The target was tRNA-(Guanine-N1)-methyltransferase from Desulfitibacter, possibly a single domain of it.

Target sequence: MKVTDEKSLVEKVPFRAKIDGEPIIIIKVEDELFALHNQCPHLGCALHKGELEGYFLKCPCHDWIFDIRTGEFIDATEIKLPLYQTKIEEGTVYIFKEGRVD

Starting binder, a nanobody numbered sequentially along its chain: QVQLVESGGGSVQAGGSLRLSCAASGRTDIIRIMAWFRQAPGKERENVAVIFLRFGTAYYAESVKGRFTISRDNAKNTVYLQMNSLKPEDTAVYYCAALLRLDVSPFRPEYYNYWGQGTQVTVSS

This is the structural model for those sequences.
């Protein structure tokens, strides 16, 4: 699914989007793209409002920190944000819902 | 270069409290995470508490949750470990450590770049 142009993505600035009605964020770090569910599993806060440092994204409502590469809550890795596959073709960003969450 | 100096160790009866301090000096601007580790005789060094310096967020080993609190003084480049309700199994050498990276687990001692000399904590029954 086409989401945006690559040039609209700013390094380490979450970009809000939707796929099939699901709220997502896209984050660019060092020319890699990470796409994650935009809802913290703790209390549902929008993660695009959180702080990013390195690969660690802090929920803005509570102090839950997630690794954006895996979606894992760092304190209990069995708690994961859904991830989405990303693809760039000719400067356009596409997002795909993964068939299974690993 | 970073130097870490611990203080506050000692002996205490079970149920007592101690407060450890770790002062960082040198190039403290490159530190991202501070942690306390401990090592009892014959055991592996284990994480006790971690604090992300920018976020202010802390995490604790399950064995110390609710009893220990890691905190920082933003102005003094110092972190503290308040240890309450101490048990004999808390007896160990406690180490302060500094991590410069945000792409590795902060719970693993092998990733930490700088270490203090350690301070002995002894909890008697």

The structures and effects described here were computed with a structural model and, though plausible, have not been verified by measurement.

## Variant 1: I33L and D103S

I33L changed the branching of a CDR1 side chain, and D103S removed a negative charge from CDR3. The starting binder, the first running best, could not be placed reliably on the target, so neither old residue had known contacts. Given these mutations, the variant was expected to fall short of it in binding. Its own placement was also uncertain, leaving the loss unexplained.

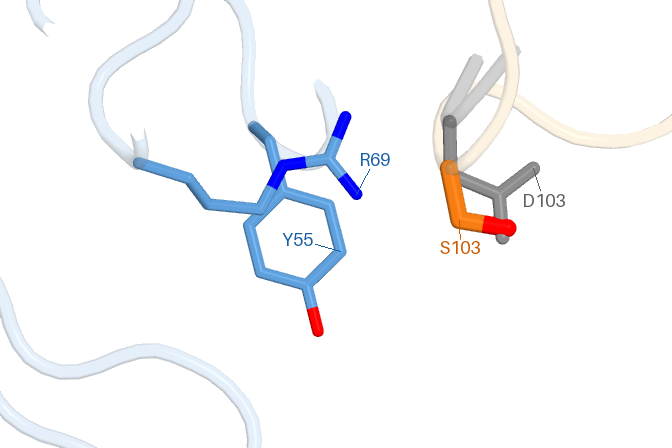
D103S with target Y55 and R69, showing the old side chain in gray, the new one in orange and target residues in blue. In every panel, a dashed line is a polar contact in that particular model; the description keeps to bonds found in a majority of the models.

## Variant 2: T57S and D103I

T57S took a methyl group from CDR2, while D103I made the CDR3 aspartate hydrophobic. Again, the old residues had no assignable partners. The predicted effect on binding, relative to the running best, was to reduce it. No dependable binding mode emerged to suggest why, and the starting binder was kept.

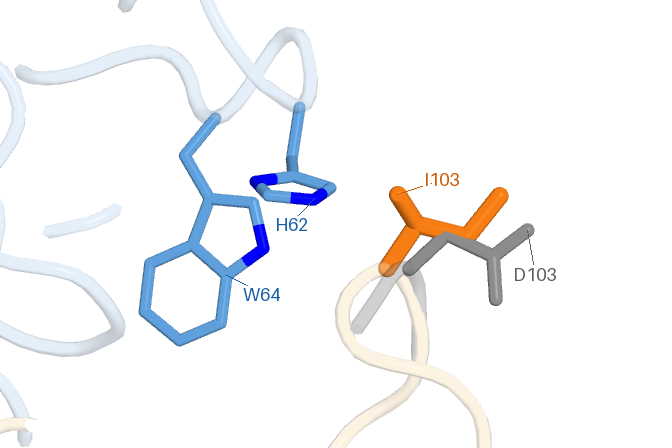
D103I with target H62 and W64, the old binder superimposed on the new pose.

## Variant 3: F55L and L102V

F55L in CDR2 and L102V in CDR3 each shrank a hydrophobic residue whose contacts were unknown. Computationally, this variant bound favorably compared with the running best, and both mutations were carried forward.

The binder now had a well-defined position. Its L55 lay against target E51, E53, K58 and I65, with a backbone hydrogen bond to K58. Its V102 rested on target E53, G54 and F56, and paired backbone to backbone with target Y55. Smaller side chains may have let the loops approach closely enough for these bonds, though neither mutation could be credited alone.

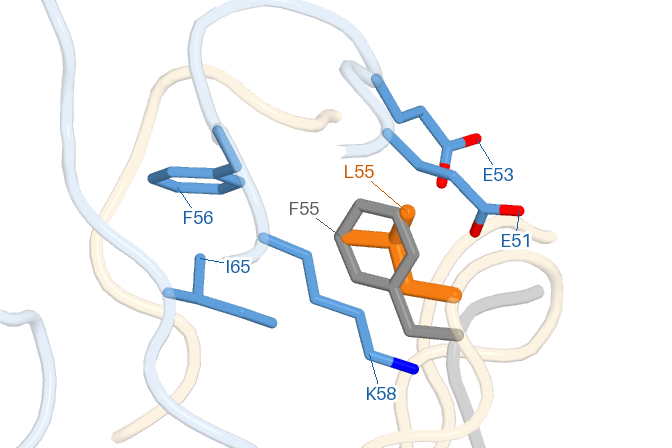
F55L with target E51, E53, F56, K58 and I65.

## Variant 4: L55F, T57I and V102L

L55F and V102L restored the original residues at the two sites just described. T57I enlarged a threonine that touched target D63 and I65. Together, they were predicted to weaken binding. The binder's placement became uncertain again, consistent with a preference for the smaller pair, although T57I might have contributed.

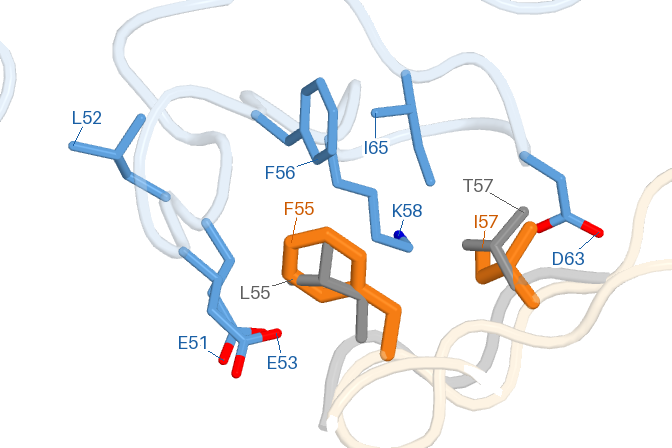
L55F and T57I with target E51, L52, E53, F56, K58, D63 and I65.

## Variant 5: R54L and T57S

R54L replaced a CDR2 arginine that leaned on target E53, and T57S trimmed the threonine beside target D63 and I65. Here is what they did in the model: they lowered affinity sharply. No new contacts could be trusted. Losing a positive charge near a glutamate, or a methyl group against an isoleucine, could each have been costly.

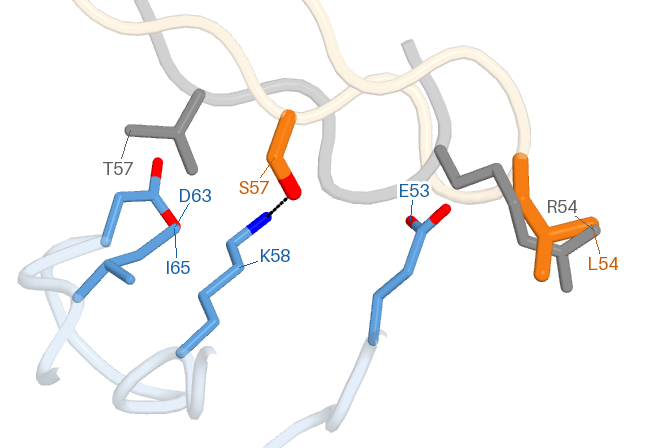
T57S and R54L with target E53, K58, D63 and I65.

## Variant 6: F52E and V102S

F52E put an acid in place of the CDR2 ring that sat on target F56, I65 and I74. V102S made the valine against target E53, G54 and F56 small and polar. Versus the running best, the variant was predicted to bind far worse, and it had no settled position. Both mutations withdrew hydrophobic surface from around target F56, the likely cause.

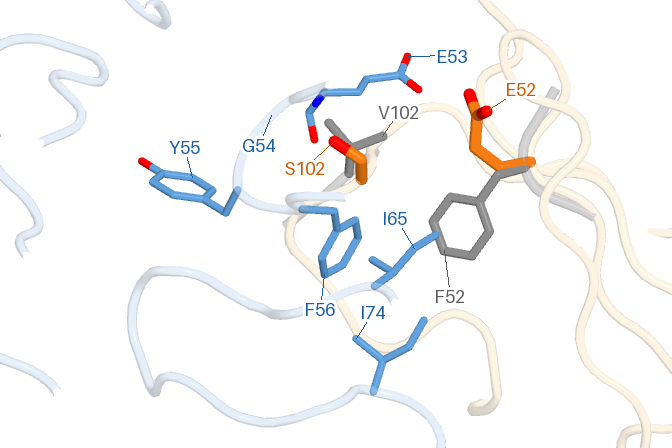
V102S and F52E, overlaid on the earlier pose, with target E53, G54, Y55, F56, I65 and I74.

## Variant 7: V102K and V104E

V102K and V104E introduced opposite charges into CDR3. Binder V102 adjoined target E53, G54 and F56, whereas V104 only grazed target F56 and R69. With these mutations, the variant was expected to fall far short of the running best. Although target E53 and R69 offered complementary charges, no credible complex formed. Charged groups may have fitted poorly beside the target's F56 ring.

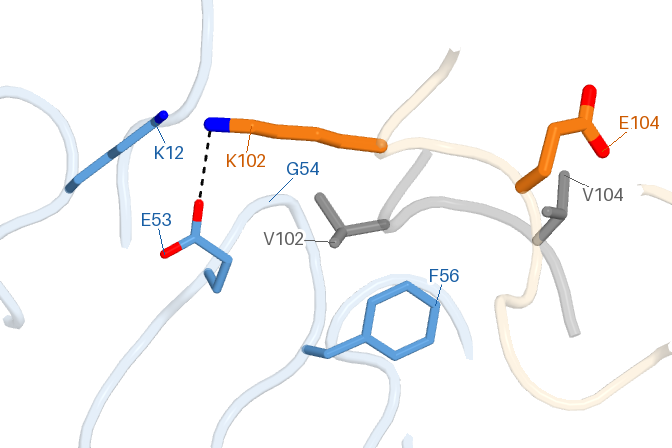
V102K and V104E with target K12, E53, G54 and F56.

## Variant 8: Y59F and D103N

Y59F removed the hydroxyl from a CDR2 tyrosine that hydrogen-bonded to the backbone of target D63 and I65 and packed against I65, F73, I74 and D75. D103N neutralized an aspartate that touched target Y55 and made a backbone hydrogen bond to R69. The modelled effect was a large reduction in binding, with no reliable placement. Shape had hardly changed, which pointed to the hydroxyl, the charge or both.

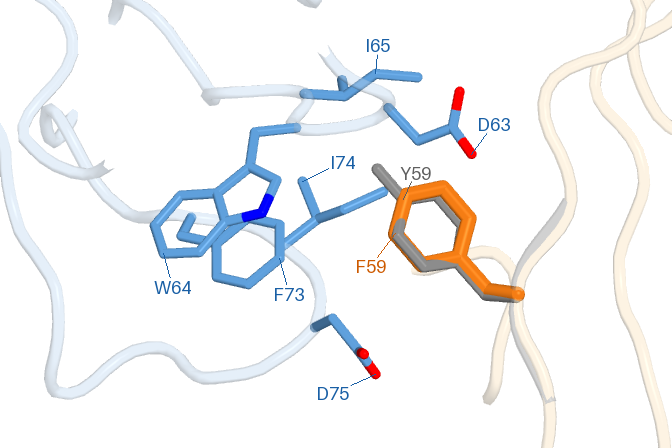
Y59F, overlaid on the earlier pose, with target D63, W64, I65, F73, I74 and D75.

## Variant 9: L55P

L55P replaced the leucine that contacted target E51, E53, K58 and I65 and made a backbone hydrogen bond to K58. Computationally, the variant bound very unfavorably compared with the running best, and its position was unresolved. Proline has a short reach, lacks an amide hydrogen and restricts the backbone, so it probably disturbed both the packing and the shape of CDR2.

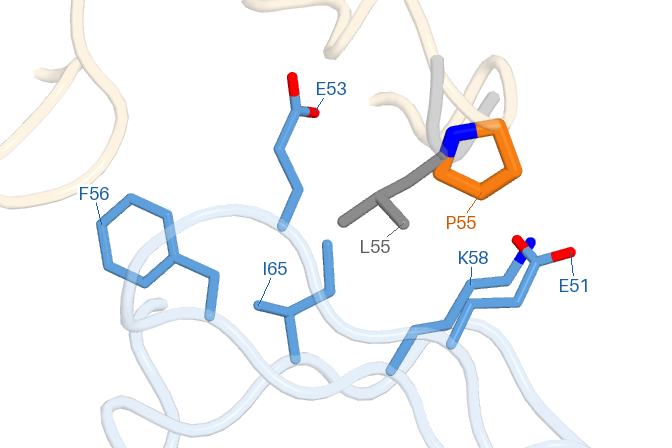
L55P, overlaid on the earlier pose, with target E51, E53, F56, K58 and I65.

## Variant 10: T57V

T57V exchanged a hydroxyl for a methyl group on the residue touching target D63 and I65. It was predicted to improve binding, and the variant became the running best. Binder V57 kept both neighbors and also reached target K58. Valine has nearly the shape of threonine, so the gain probably came from a more hydrophobic surface against I65 and the carbon chain of K58.

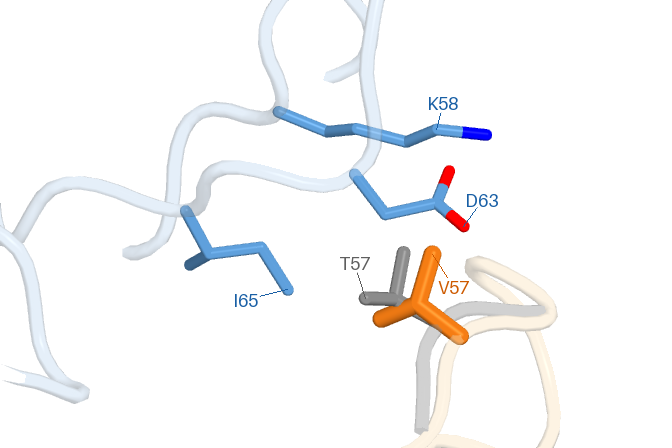
T57V with target K58, D63 and I65.

## Variant 11: V57I and V102Y

V57I lengthened the valine against target K58, D63 and I65, and V102Y put a large ring at the site beside target E53, G54 and F56. In the model, here is what followed: affinity dropped steeply. The binder could no longer be placed with confidence. Crowding at either site was a plausible reason.

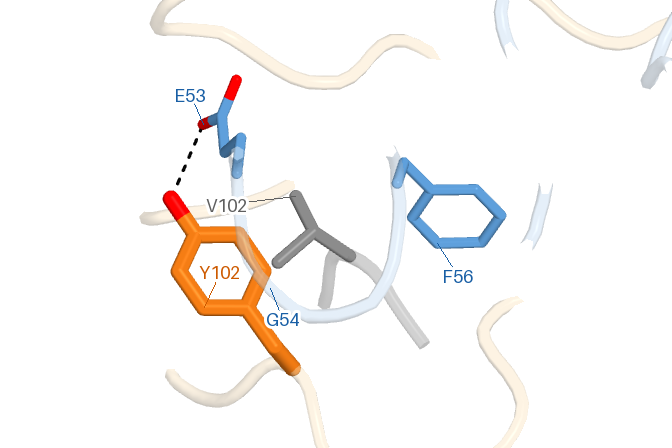
V102Y with target E53, G54 and F56.

## Variant 12: R54K, S105L and F107Y

R54K kept a positive charge against target E53. In CDR3, S105L replaced a serine with no persistent target contact, and F107Y added a hydroxyl to a ring lying on target I74 and D75. Versus the running best, the variant was predicted to bind better, and all three mutations were carried forward.

Binder K54 still touched target E53, L105 now covered target F56 and I74, and Y107 hydrogen-bonded to the backbone of I74. These gains apparently outweighed the loss of a salt bridge between binder R32 and target E53, though their separate shares were unknown.

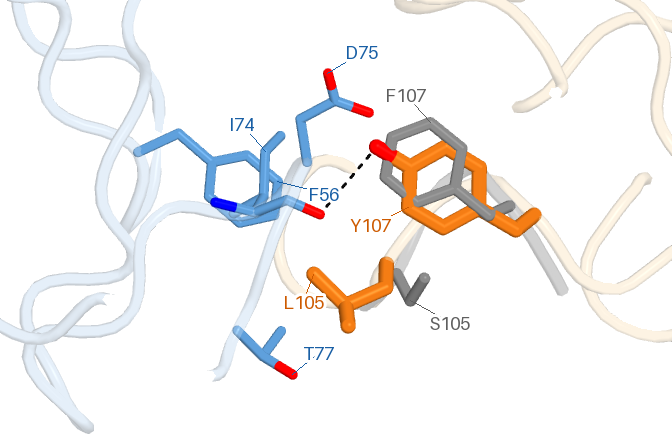
F107Y and S105L with target F56, I74, D75 and T77.

## Variant 13: F52E and V104I

F52E again replaced the ring on target F56, I65 and I74, this time alongside V104I, which enlarged a valine in glancing contact with target F56 and R69. Given this pair, the variant was expected to bind much less well than the running best. It lacked a dependable pose. F52E was the likelier cause, since it put a charge on a hydrophobic patch, but it was never tested alone.

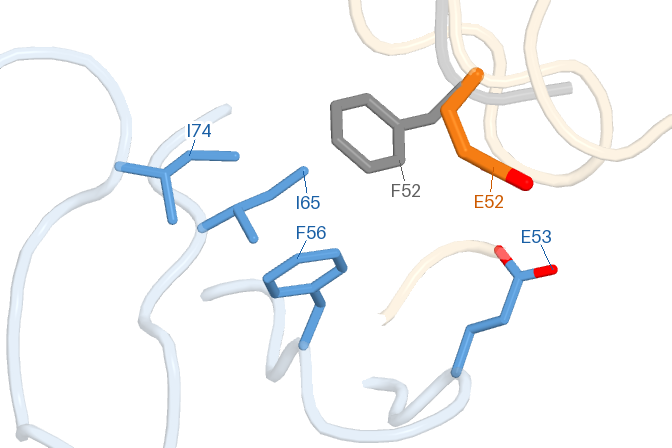
F52E, overlaid on the earlier pose, with target E53, F56, I65 and I74.

## Variant 14: K54R and L105Y

K54R restored the arginine next to target E53, and L105Y replaced the leucine on target F56 and I74. The computed effect on binding was to improve it, making this the running best.

Binder Y105 kept the leucine's partners, extended to target D67 and T77, and hydrogen-bonded to D67, T70 and E72. Tyrosine seemed to suit a hydrophobic patch with a polar rim. However, R54 still touched target E53, and both the R32 salt bridge and the backbone bond from binder V102 to target Y55 returned, so the gain could not be assigned to Y105 alone.

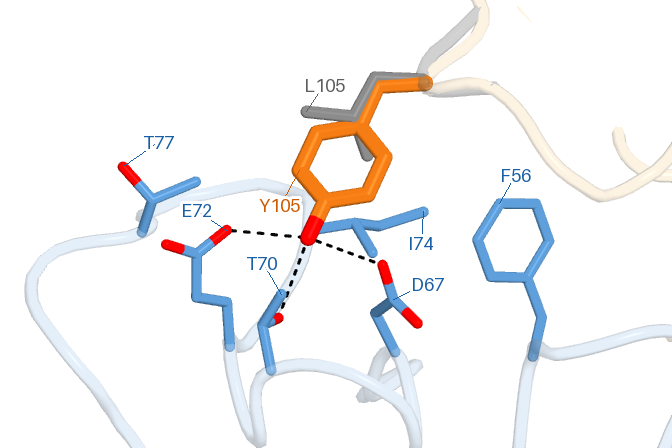
L105Y with target F56, D67, T70, E72, I74 and T77.

## Variant 15: V57L

V57L lengthened the side chain against target K58, D63 and I65 and moved its branch point outward. Computationally, the variant bound far less favorably than the running best, with no trustworthy placement. Since leucine is also hydrophobic, the site probably required a compact shape, in keeping with the losses in both variants carrying I57.

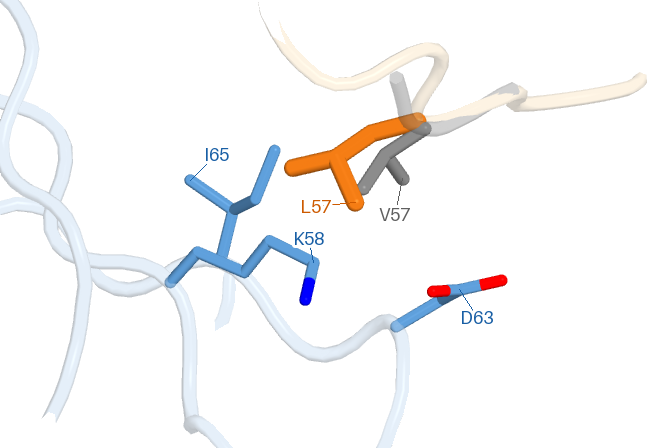
V57L, overlaid on the earlier pose, with target K58, D63 and I65.

## Variant 16: V57T and Y59L

V57T returned threonine to the site by target K58, D63 and I65. Y59L removed the tyrosine that bonded to the backbone of target D63 and I65 and lay on I65, F73, I74 and D75. The pair was predicted to weaken binding.

The binder remained in place, but T57 lost target K58, and L59 touched only target I74 and D75, without the tyrosine's hydrogen bonds. Binder Y105 also lost its bond to target T70. Binder L55 regained a backbone bond to target K58, apparently too little to compensate.

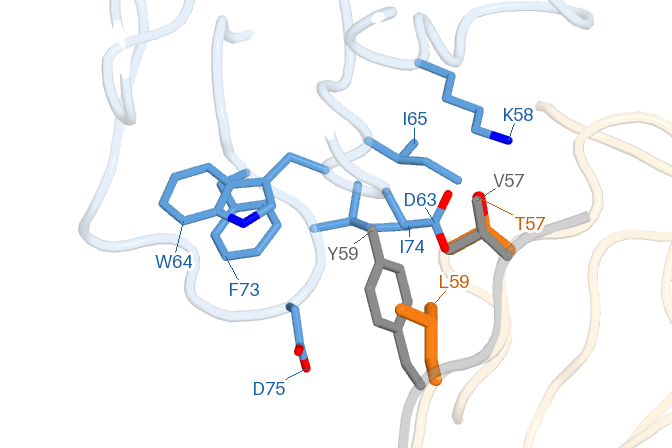
Y59L and V57T with target K58, D63, W64, I65, F73, I74 and D75.

## Variant 17: R32K, Y59F and Y107V

R32K altered the CDR1 salt bridge partner of target E53. Y59F and Y107V removed tyrosines that bonded to the target backbone, the first at D63 and I65, the second at I74. Here is the predicted result: affinity fell greatly. The binding mode became uncertain, perhaps because several polar anchors were changed at once.

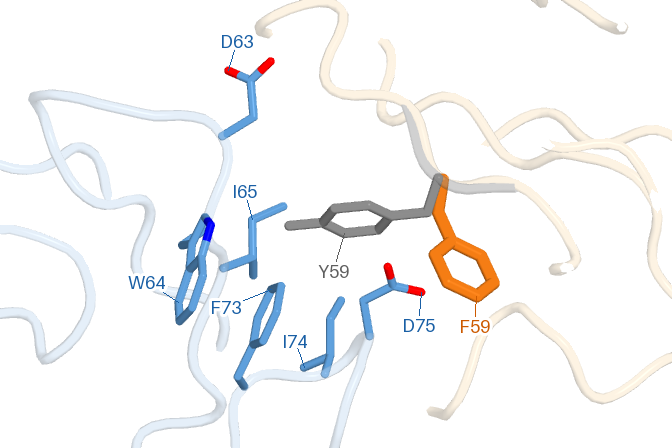
Y59F, overlaid on the earlier pose, with target D63, W64, I65, F73, I74 and D75.

## What the target wants from a binder

The best design overall was variant 14, carrying F55L, T57V, L102V, S105Y and F107Y. It had a well-defined interface and was predicted to bind far better than the starting nanobody.

Final sequence: QVQLVESGGGSVQAGGSLRLSCAASGRTDIIRIMAWFRQAPGKERENVAVIFLRLGVAYYAESVKGRFTISRDNAKNTVYLQMNSLKPEDTAVYYCAALLRVDVYPYRPEYYNYWGQGTQVTVSS

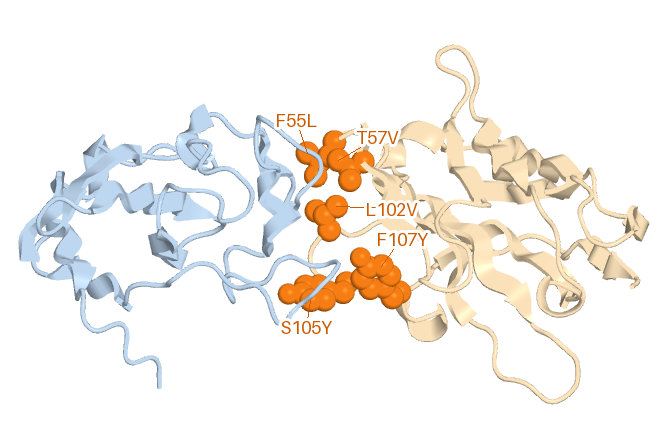
The final complex, with the target in pale blue, the binder in pale orange and side chains that differ from the start as orange spheres.

The predictions favored hydrophobic cover over target F56, I65 and I74, with side chains sized to each site: aromatic rings at binder positions 52 and 105, leucine at 55, and compact valines at 57 and 102. They also favored tyrosines at 59, 105 and 107, which could hydrogen-bond to the target backbone or to polar residues around that patch.

At the edges, binder R32 and framework K65 formed salt bridges with target E53 and D75, respectively, and binder R54 lay against E53. Binder V102 and D103 supplied backbone hydrogen bonds to target Y55 and R69.

The clearest things to avoid, each predicted from a single mutation, were proline at binder position 55 and leucine at 57. Variants with several mutations argued more tentatively against an acid at 52, polar or larger residues at 102, and replacing Y59 or D103.